Researcher: How can a nanobody grip a helical surface where greasy side chains sit among charged ones that prefer water? The target is bacterial arsenate reductase (glutaredoxin).

Target: MQDIQIWHNQNCSKSQDAMALLDMKDIKAKVRNYLEDSPTKAELKDVLKKLNIKAKELIRDNEELYVTLDLENENDEEKLIDIMVQNPILIQRPIIIKGQKAVIARPIENLKELLNEF

Starting nanobody: QVQLVESGGGLVQAGGSLRLSCAASGLTSSIVGMAWFRRAPGKEREFVAAITFNLGLTYYADSVKGRFTISRDHAKNTVSLQMNSLRPEDTAVYYCAAVDARSFSGPSDASGYNYWGQGTRVTVSA

Modelled complex:
């Protein structure tokens, strides 16, 4: 049985939906409250690999800080990762990690597919 | 046959409190959560609060956070909604809903809930 981890924000409805789905499926997931327990650079690189996306795709473009730091025009992968490490509010949520795969549960169907639910 | 019966609705002044109850009968082990939704006149049904049966996790709409509390009495399969600091915009018919694991797609997604009560009216006067 593979361990499942969720990067969770309790004030986010999509993150709450993911938590509720895991709970109701009786799936014991390790909860990472990533705004309080910020990911390291190594952890963030690992999750980007499992998501199979680039750093900019993980960044929340609706945050005020996105505009303030001009992230639309920043294309340096390492710099974008450093910025997310320093400013975890920029990290899109929820992220669910199962083994060597991860999804962003936007929409929730991504999580259902990861869990192979039917 | 799952039946949900709401009670506790009524008329209350703004700033007051009210406690709704949902008595559930006929629940099977496949029922994994319950929720409250509400419908104000001329509006769509709106999520209020939910509770999961396994871990007891609770979820709230932003408009009610800090004012409403959902809770469950395991022995009676009763789910309650304590409503404090009531406002006129809380006026609605409040519905209890229950969901099985197969249908669940998130606490706030009404389309995933299988069973619904007939509702209890809450009126908050200015």
């Amino acid at each position: 049985m593979q361990d499942i981890q969720i990067w969770h924000n309790q004030n986010c409805s999509k993150s709450q939906d993911a938590m509720a789905l895991l709970d109701m499926k009786d799936i014991k997931a390790k909860v990472r409250n990533y705004l309080e327990d910020s990911p390291t650079k190594a952890e963030l690189k690992d999750v980007l690999k499992k998501l199979n996306i680039k750093a900019k795709e993980l960044i929340r473009d609706n945050e005020e800080l996105y505009v303030t730091l001009d992230l639309e025009n920043e294309n340096d992968e390492e710099k974008l990762i450093d910025i997310m490490v320093q400013n975890p509010i920029l990290i899109q949520r929820p992220i669910i990690i199962k083994g060597q795969k991860a999804v962003i549960a936007r929409p929730i169907e991504n999580l259902k597919e990861l869990l192979n639910e039917f | 046959q799952v039946q949900l019966v709401e009670s506790g609705g009524g008329l209350v002044q703004a700033g007051g409190s009210l406690r709704l109850s949902c008595a559930a009968s006929g629940l099977t082990s496949s029922i994994v959560g319950m929720a409250w939704f509400r419908r104000a006149p001329g509006k769509e049904r709106e999520f209020v609060a939910a509770i999961t049966f396994n871990l007891g996790l609770t979820y709230y709409a932003d408009s009610v956070k800090g004012r409403f509390t959902i809770s469950r009495d395991h022995a009676k399969n009763t789910v309650s909604l304590q409503m404090n600091s009531l406002r006129p915009e809380d006026t609605a018919v409040y519905y209890c809903a229950a969901v099985d694991a197969r249908s669940f797609s998130g606490p706030s997604d009404a389309s995933g809930y299988n069973y619904w009560g007939q509702g209890t009216r809450v009126t908050v006067s200015a």

Modeller: Every structure here, and every gain, loss or tie, is computed rather than measured. Numbering runs sequentially along each chain.

Researcher: How is binding affected by N54R+V99A, in the binder's CDR2 and CDR3 loops?

Modeller: Negatively, by prediction. Neither the start nor this variant docks reliably, so contacts cannot explain it.

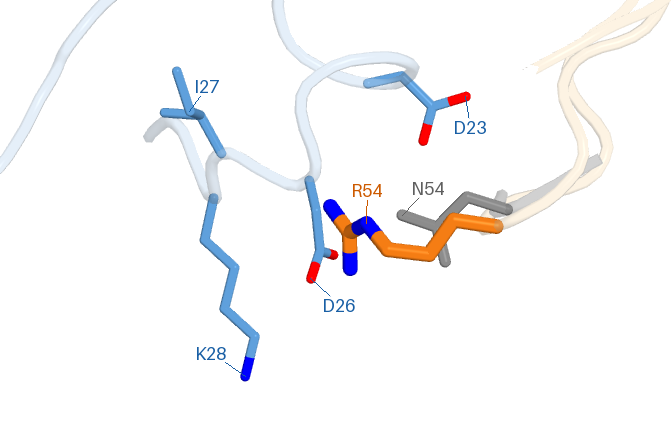
N54R, with the old side chain gray, the new one orange, and target Asp23, Asp26, Ile27 and Lys28 blue. These views use one predicted model apiece and draw its polar contacts as dashes; some don't hold up in repeat predictions, and the text doesn't count them.

Researcher: Should I worry about L57V+Y59K+G106S, in the same loops?

Modeller: No, predicted binding is about the same, still without a dependable pose. The start remains the working design.

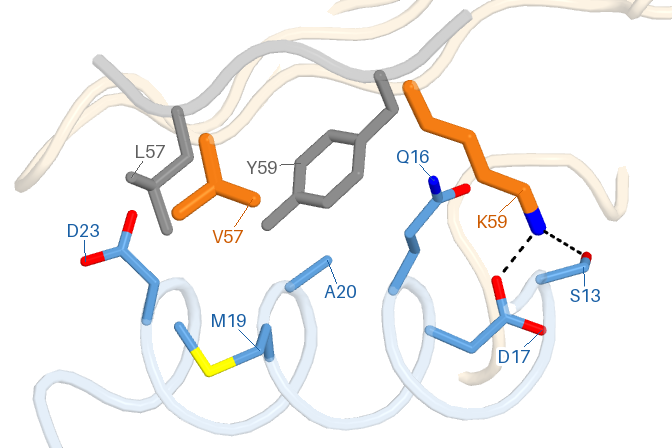
Y59K and L57V with target Gln16, Met19, Ala20 and Asp23.

Researcher: Does the binder attach better with N54R+S103G, again in CDR2 and CDR3?

Modeller: No, it is predicted to attach less well. Both losing variants share Arg54, but neither isolates it or has a reliable pose.

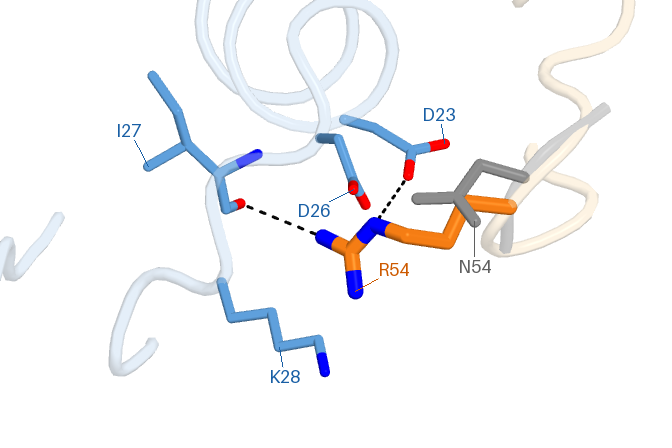
N54R with target Asp23, Asp26, Ile27 and Lys28.

Researcher: What does V99I+P107A, in CDR3, do to binding?

Modeller: It improves greatly in the model, and this becomes the working design. A pose emerges, with Ile99 against target Met24 and the Ala107 backbone hydrogen-bonded to target Asp17. Removing proline frees a backbone NH, which may explain the gain, though both swaps could contribute.

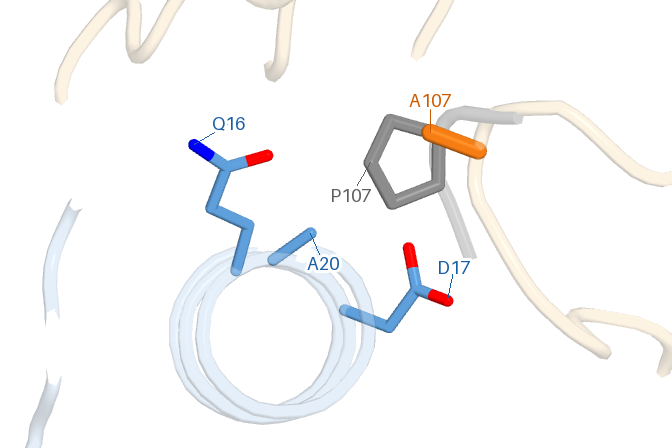
P107A with target Gln16, Asp17 and Ala20.

Researcher: Val32 in CDR1 touches target Met24, and Ala107 has that backbone bond. Is V32T+A107I a risk?

Modeller: No, it is expected to enhance binding, and both swaps carry forward. Thr32 still meets Met24. Ile107 keeps the bond and rests against target Gln16, Asp17 and Ala20, so it probably helps by covering more of the helix.

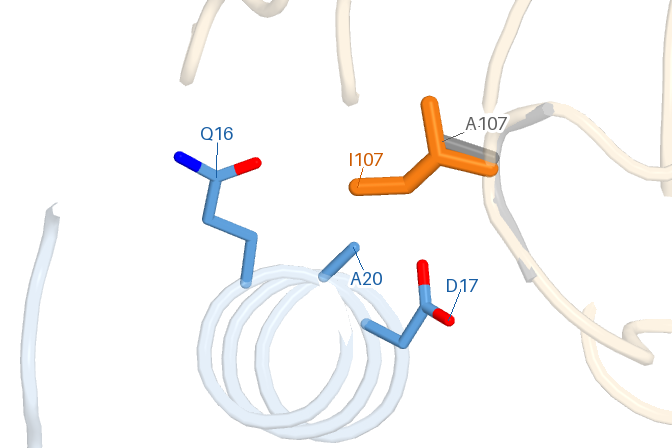
A107I with target Gln16, Asp17 and Ala20.

Researcher: Tyr59 contacts target Gln16 and Ala20. CDR3's Phe104 sits against target Asp17, Ala20, Leu21, Met24 and Ile108, with a backbone bond to Lys112. Does Y59N+F104Y attach better?

Modeller: No, predicted attachment is far weaker. Asn59 hydrogen-bonds to Gln16 and Tyr104 to the Asp17 backbone, but both lose packing, as does the binder's Ile107. New polar bonds seem a poor trade for close fit.

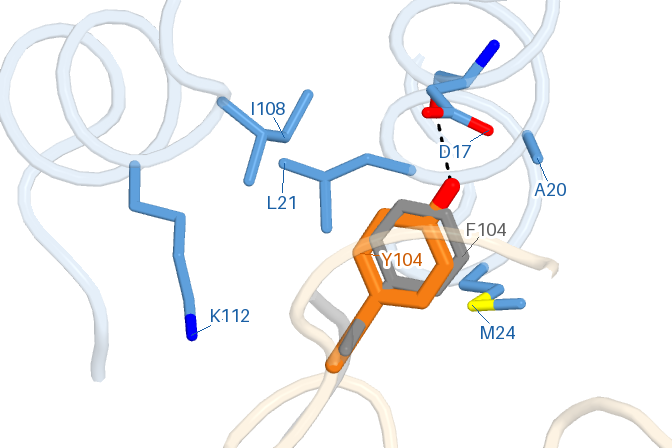
F104Y with target Asp17, Ala20, Leu21, Met24, Ile108 and Lys112.

Researcher: Thr32 and Ile99 touch target Met24, while CDR2's Leu55 contacts target Asp23 and bonds to it through the backbone. How does T32N+L55R+I99V affect binding?

Modeller: Positively, by prediction, giving a new working design. Asn32 and Val99 still touch Met24. Arg55 adds a salt bridge to Asp23, contact with target Lys28 and a bond to the target's Ile27 backbone. The binder's Asn54 also settles against Asp23, although Leu57 leaves target Met19 and Phe104 leaves target Ile108. Charge pairing may help, but its share cannot be separated.

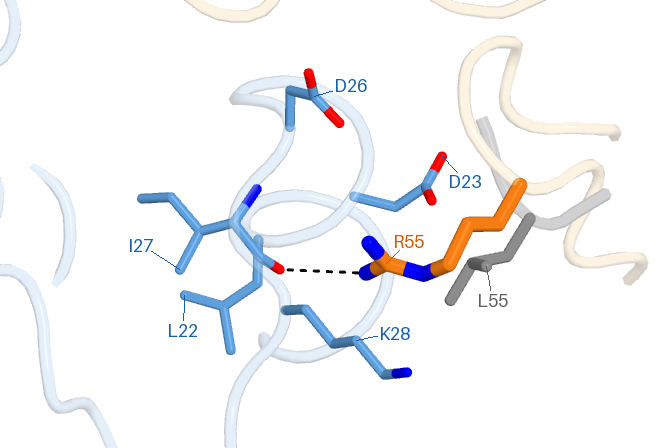
L55R with target Asp23, Ile27 and Lys28.

Researcher: CDR2's Thr52 fits against target Ala20, Asp23 and Met24, hydrogen-bonding to Asp23. Gly106 only grazes target Asp17. Should T52H+G106Y concern me?

Modeller: Yes, binding is predicted to worsen sharply. His52 keeps the hydrogen bond and Tyr106 reaches target Asp17 and Ile108, but the binder's Asn54 and Arg55 lose backbone bonds to Asp23. The added bulk may push CDR2 out of position.

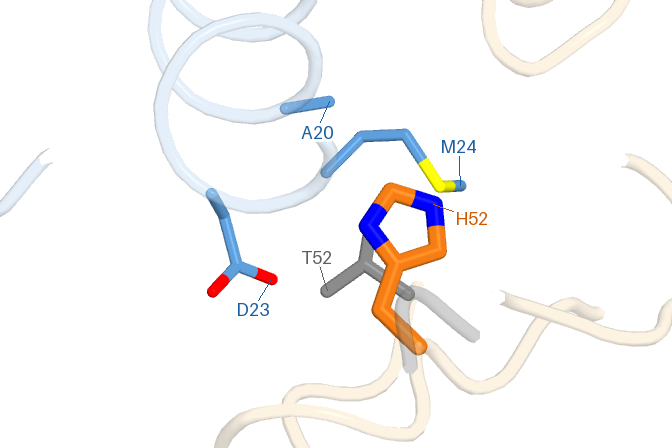
T52H with target Ala20, Asp23 and Met24.

Researcher: Arg55 has its salt bridge, and CDR3's Arg102 bonds through its backbone to target Lys112. Is attachment better after R55S+R102Y?

Modeller: No, it is modelled as about the same, so the working design stays. Both backbone bonds survive, and Ser55 adds its own hydrogen bond to target Asp23. The salt bridge looks dispensable, unless Tyr102 compensates.

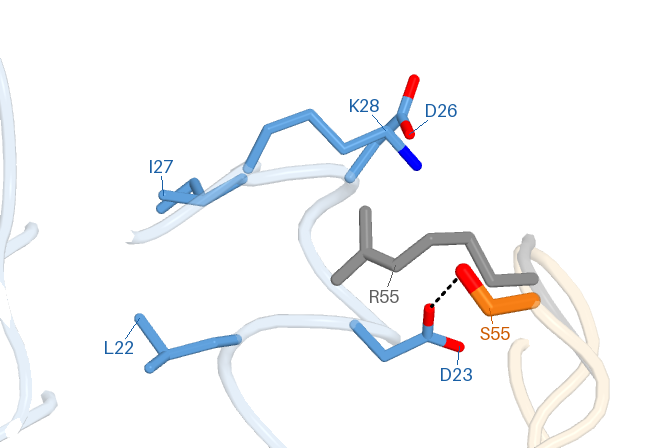
R55S with target Asp23, Ile27 and Lys28.

Researcher: CDR1's Gly33 skims target Met24, and CDR2's Phe53 skims target Asp23, which Arg55 holds. What is the effect of G33Y+F53H+R55P?

Modeller: A large predicted loss. Tyr33 meets target Ala20 and Met24, while the binder's Thr52 loses both. His53 and Pro55 hardly reach Asp23, and the binder's Asn54 loses a backbone bond to it. Proline's missing NH and crowding by tyrosine are both plausible causes.

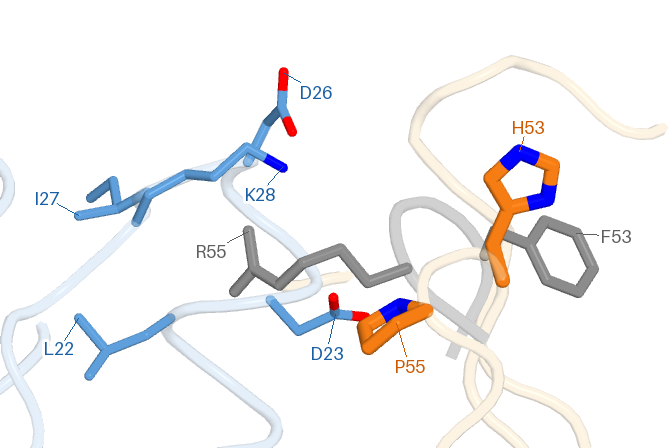
R55P and F53H with target Asp23, Asp26, Ile27 and Lys28.

Researcher: Asn32 touches target Met24, while Thr52 bonds to target Asp23 and Leu57 leans on it. Could N32L+T52M+L57H harm binding?

Modeller: Yes, computed binding drops. Leu32 and Met52 preserve the packing, and His57 bonds to Asp23, but the hydrogen bond from position 52 and Arg55's salt bridge disappear. The rearranged network apparently suits that carboxylate less well.

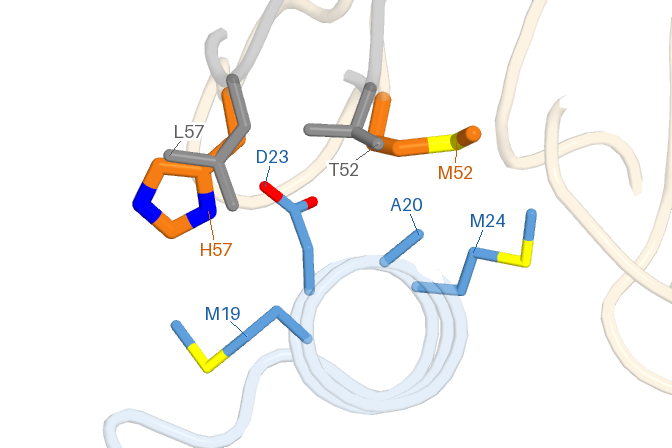
T52M and L57H with target Met19, Ala20, Asp23 and Met24.

Researcher: Tyr59 and Phe104 both cover the helix around target Ala20. Does Y59L+F104K hold on better?

Modeller: No, it is predicted to hold far less well, and no reliable pose remains. Burying lysine's charge beside target Leu21 and Met24 would probably be costly, though losing Tyr59 may also matter.

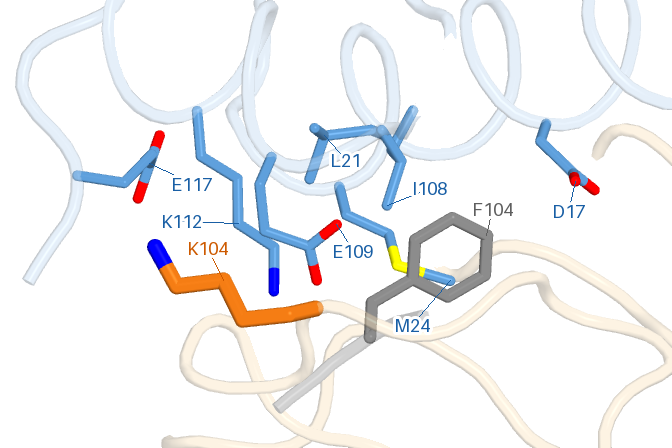
F104K, laid onto the earlier design's pose, with target Asp17, Leu21, Met24 and Lys112.

Researcher: Asn54 touches target Asp23 and Asp26, and joins Arg55 in bonding to Asp23. How does binding respond to N54R+R55L+S103G, given that Ser103 only brushes target Lys112?

Modeller: Negatively, in the model. Arg54 forms salt bridges with both aspartates, Leu55 keeps the backbone bond but has no charge to pair, and Gly103 stays peripheral. The binder's Thr52 loses target Met24. The contacts do not clearly explain the decline.

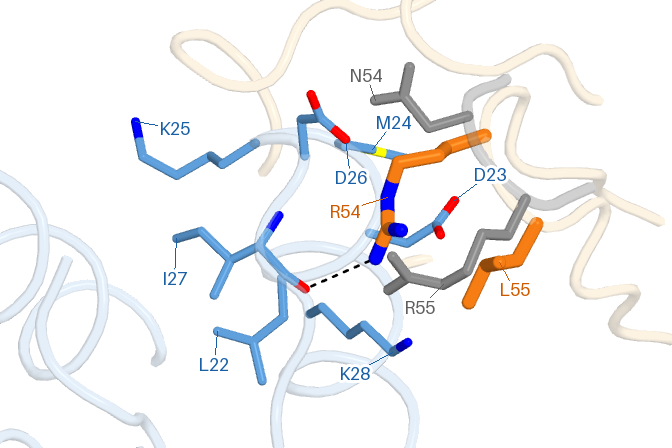
N54R and R55L with target Asp23, Asp26 and Ile27.

Researcher: Leu57 meets target Asp23, Arg102 bonds to target Lys112, and Phe104 covers the greasy patch. Is L57E+R102L+F104A cause for worry?

Modeller: Yes, predicted binding falls steeply, and the pose shifts. Ala104 retains only target Met24, Leu102 loses the Lys112 bond, and Glu57 scarcely reaches Asp23. Losing the ring and placing acid near acid could both hurt.

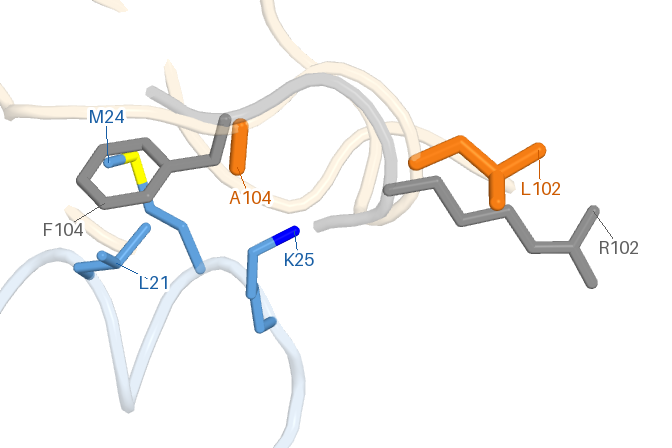
F104A and R102L, with the old binder laid onto the new pose, beside target Leu21, Met24 and Lys25.

Researcher: With Arg55 pairing with target Asp23 and Phe104 on that patch, does R55F+F104K attach better?

Modeller: No, far less well by prediction, with no trustworthy pose. Both Lys104 variants lose their pose, which points toward that swap without isolating it.

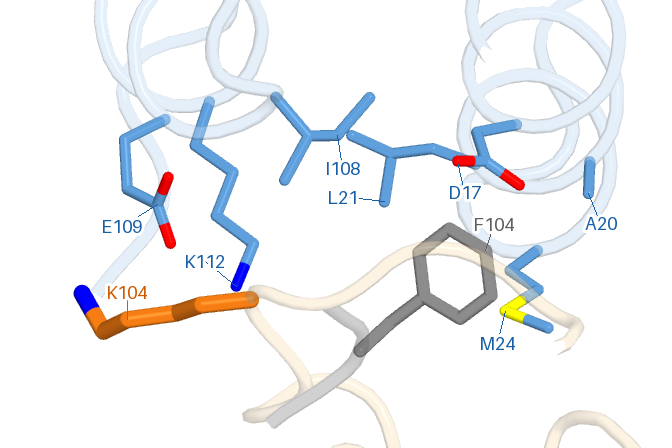
F104K, laid onto the earlier design's pose, with target Ala20, Leu21, Met24 and Lys112.

Researcher: Ser103 grazes target Lys112, and Ile107 lies along target Gln16, Asp17 and Ala20. How is binding affected by S103G+I107P?

Modeller: Very negatively, as computed. Gly103 still grazes Lys112, but Pro107 loses Gln16 and the backbone bond to Asp17, and the binder's Phe104 also loses Asp17. This fits the earlier inference that position 107 needs a free NH.

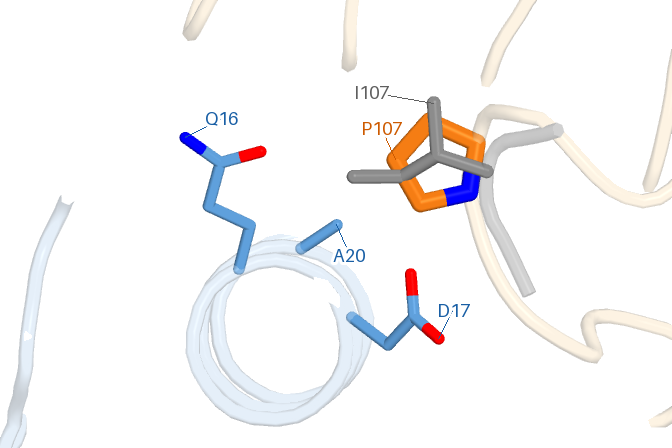
I107P with target Gln16, Asp17 and Ala20.

Researcher: Which design is best overall?

Modeller: The one carrying V32N+L55R+P107I relative to the start, with position 99 back to valine. It has a confidently modelled interface and far better predicted binding than the start.

Its sequence: QVQLVESGGGLVQAGGSLRLSCAASGLTSSINGMAWFRRAPGKEREFVAAITFNRGLTYYADSVKGRFTISRDHAKNTVSLQMNSLRPEDTAVYYCAAVDARSFSGISDASGYNYWGQGTRVTVSA

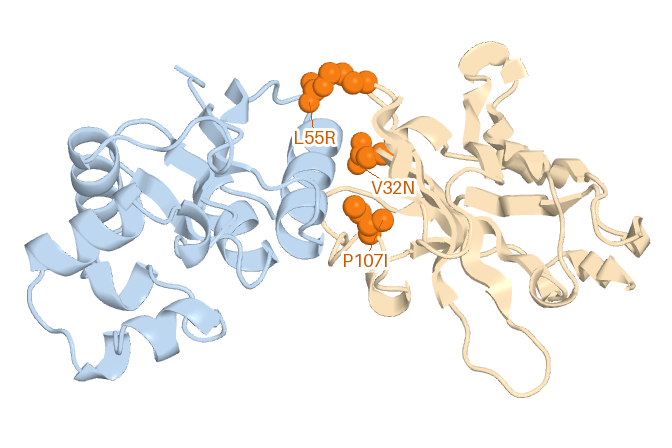
The final complex, target pale blue and binder pale orange, with side chains that differ from the start as orange spheres.

Researcher: What does this target want from a binder?

Modeller: The predictions favor close packing along its helix, with polar bonds alongside. On the binder, that means phenylalanine at 104 over target Ala20, Leu21 and Met24, tyrosine at 59 by target Gln16, and isoleucine at 107 with its backbone free to bond to target Asp17. The binder's Asn32, Val99 and Ala101 gather around Met24.

Around target Asp23, they favor a small hydroxyl-bearing Thr52, with Asn54 and intact CDR2 backbone bonds. Position 55 appears to suit a hydrogen-bond donor such as arginine or serine.

Since the swaps come in groups, the cautions are inferences: avoid proline at 55 or 107, a charged, tiny or hydroxylated replacement for Phe104, arginine at 54, and extra bulk at 33, 52 or 106.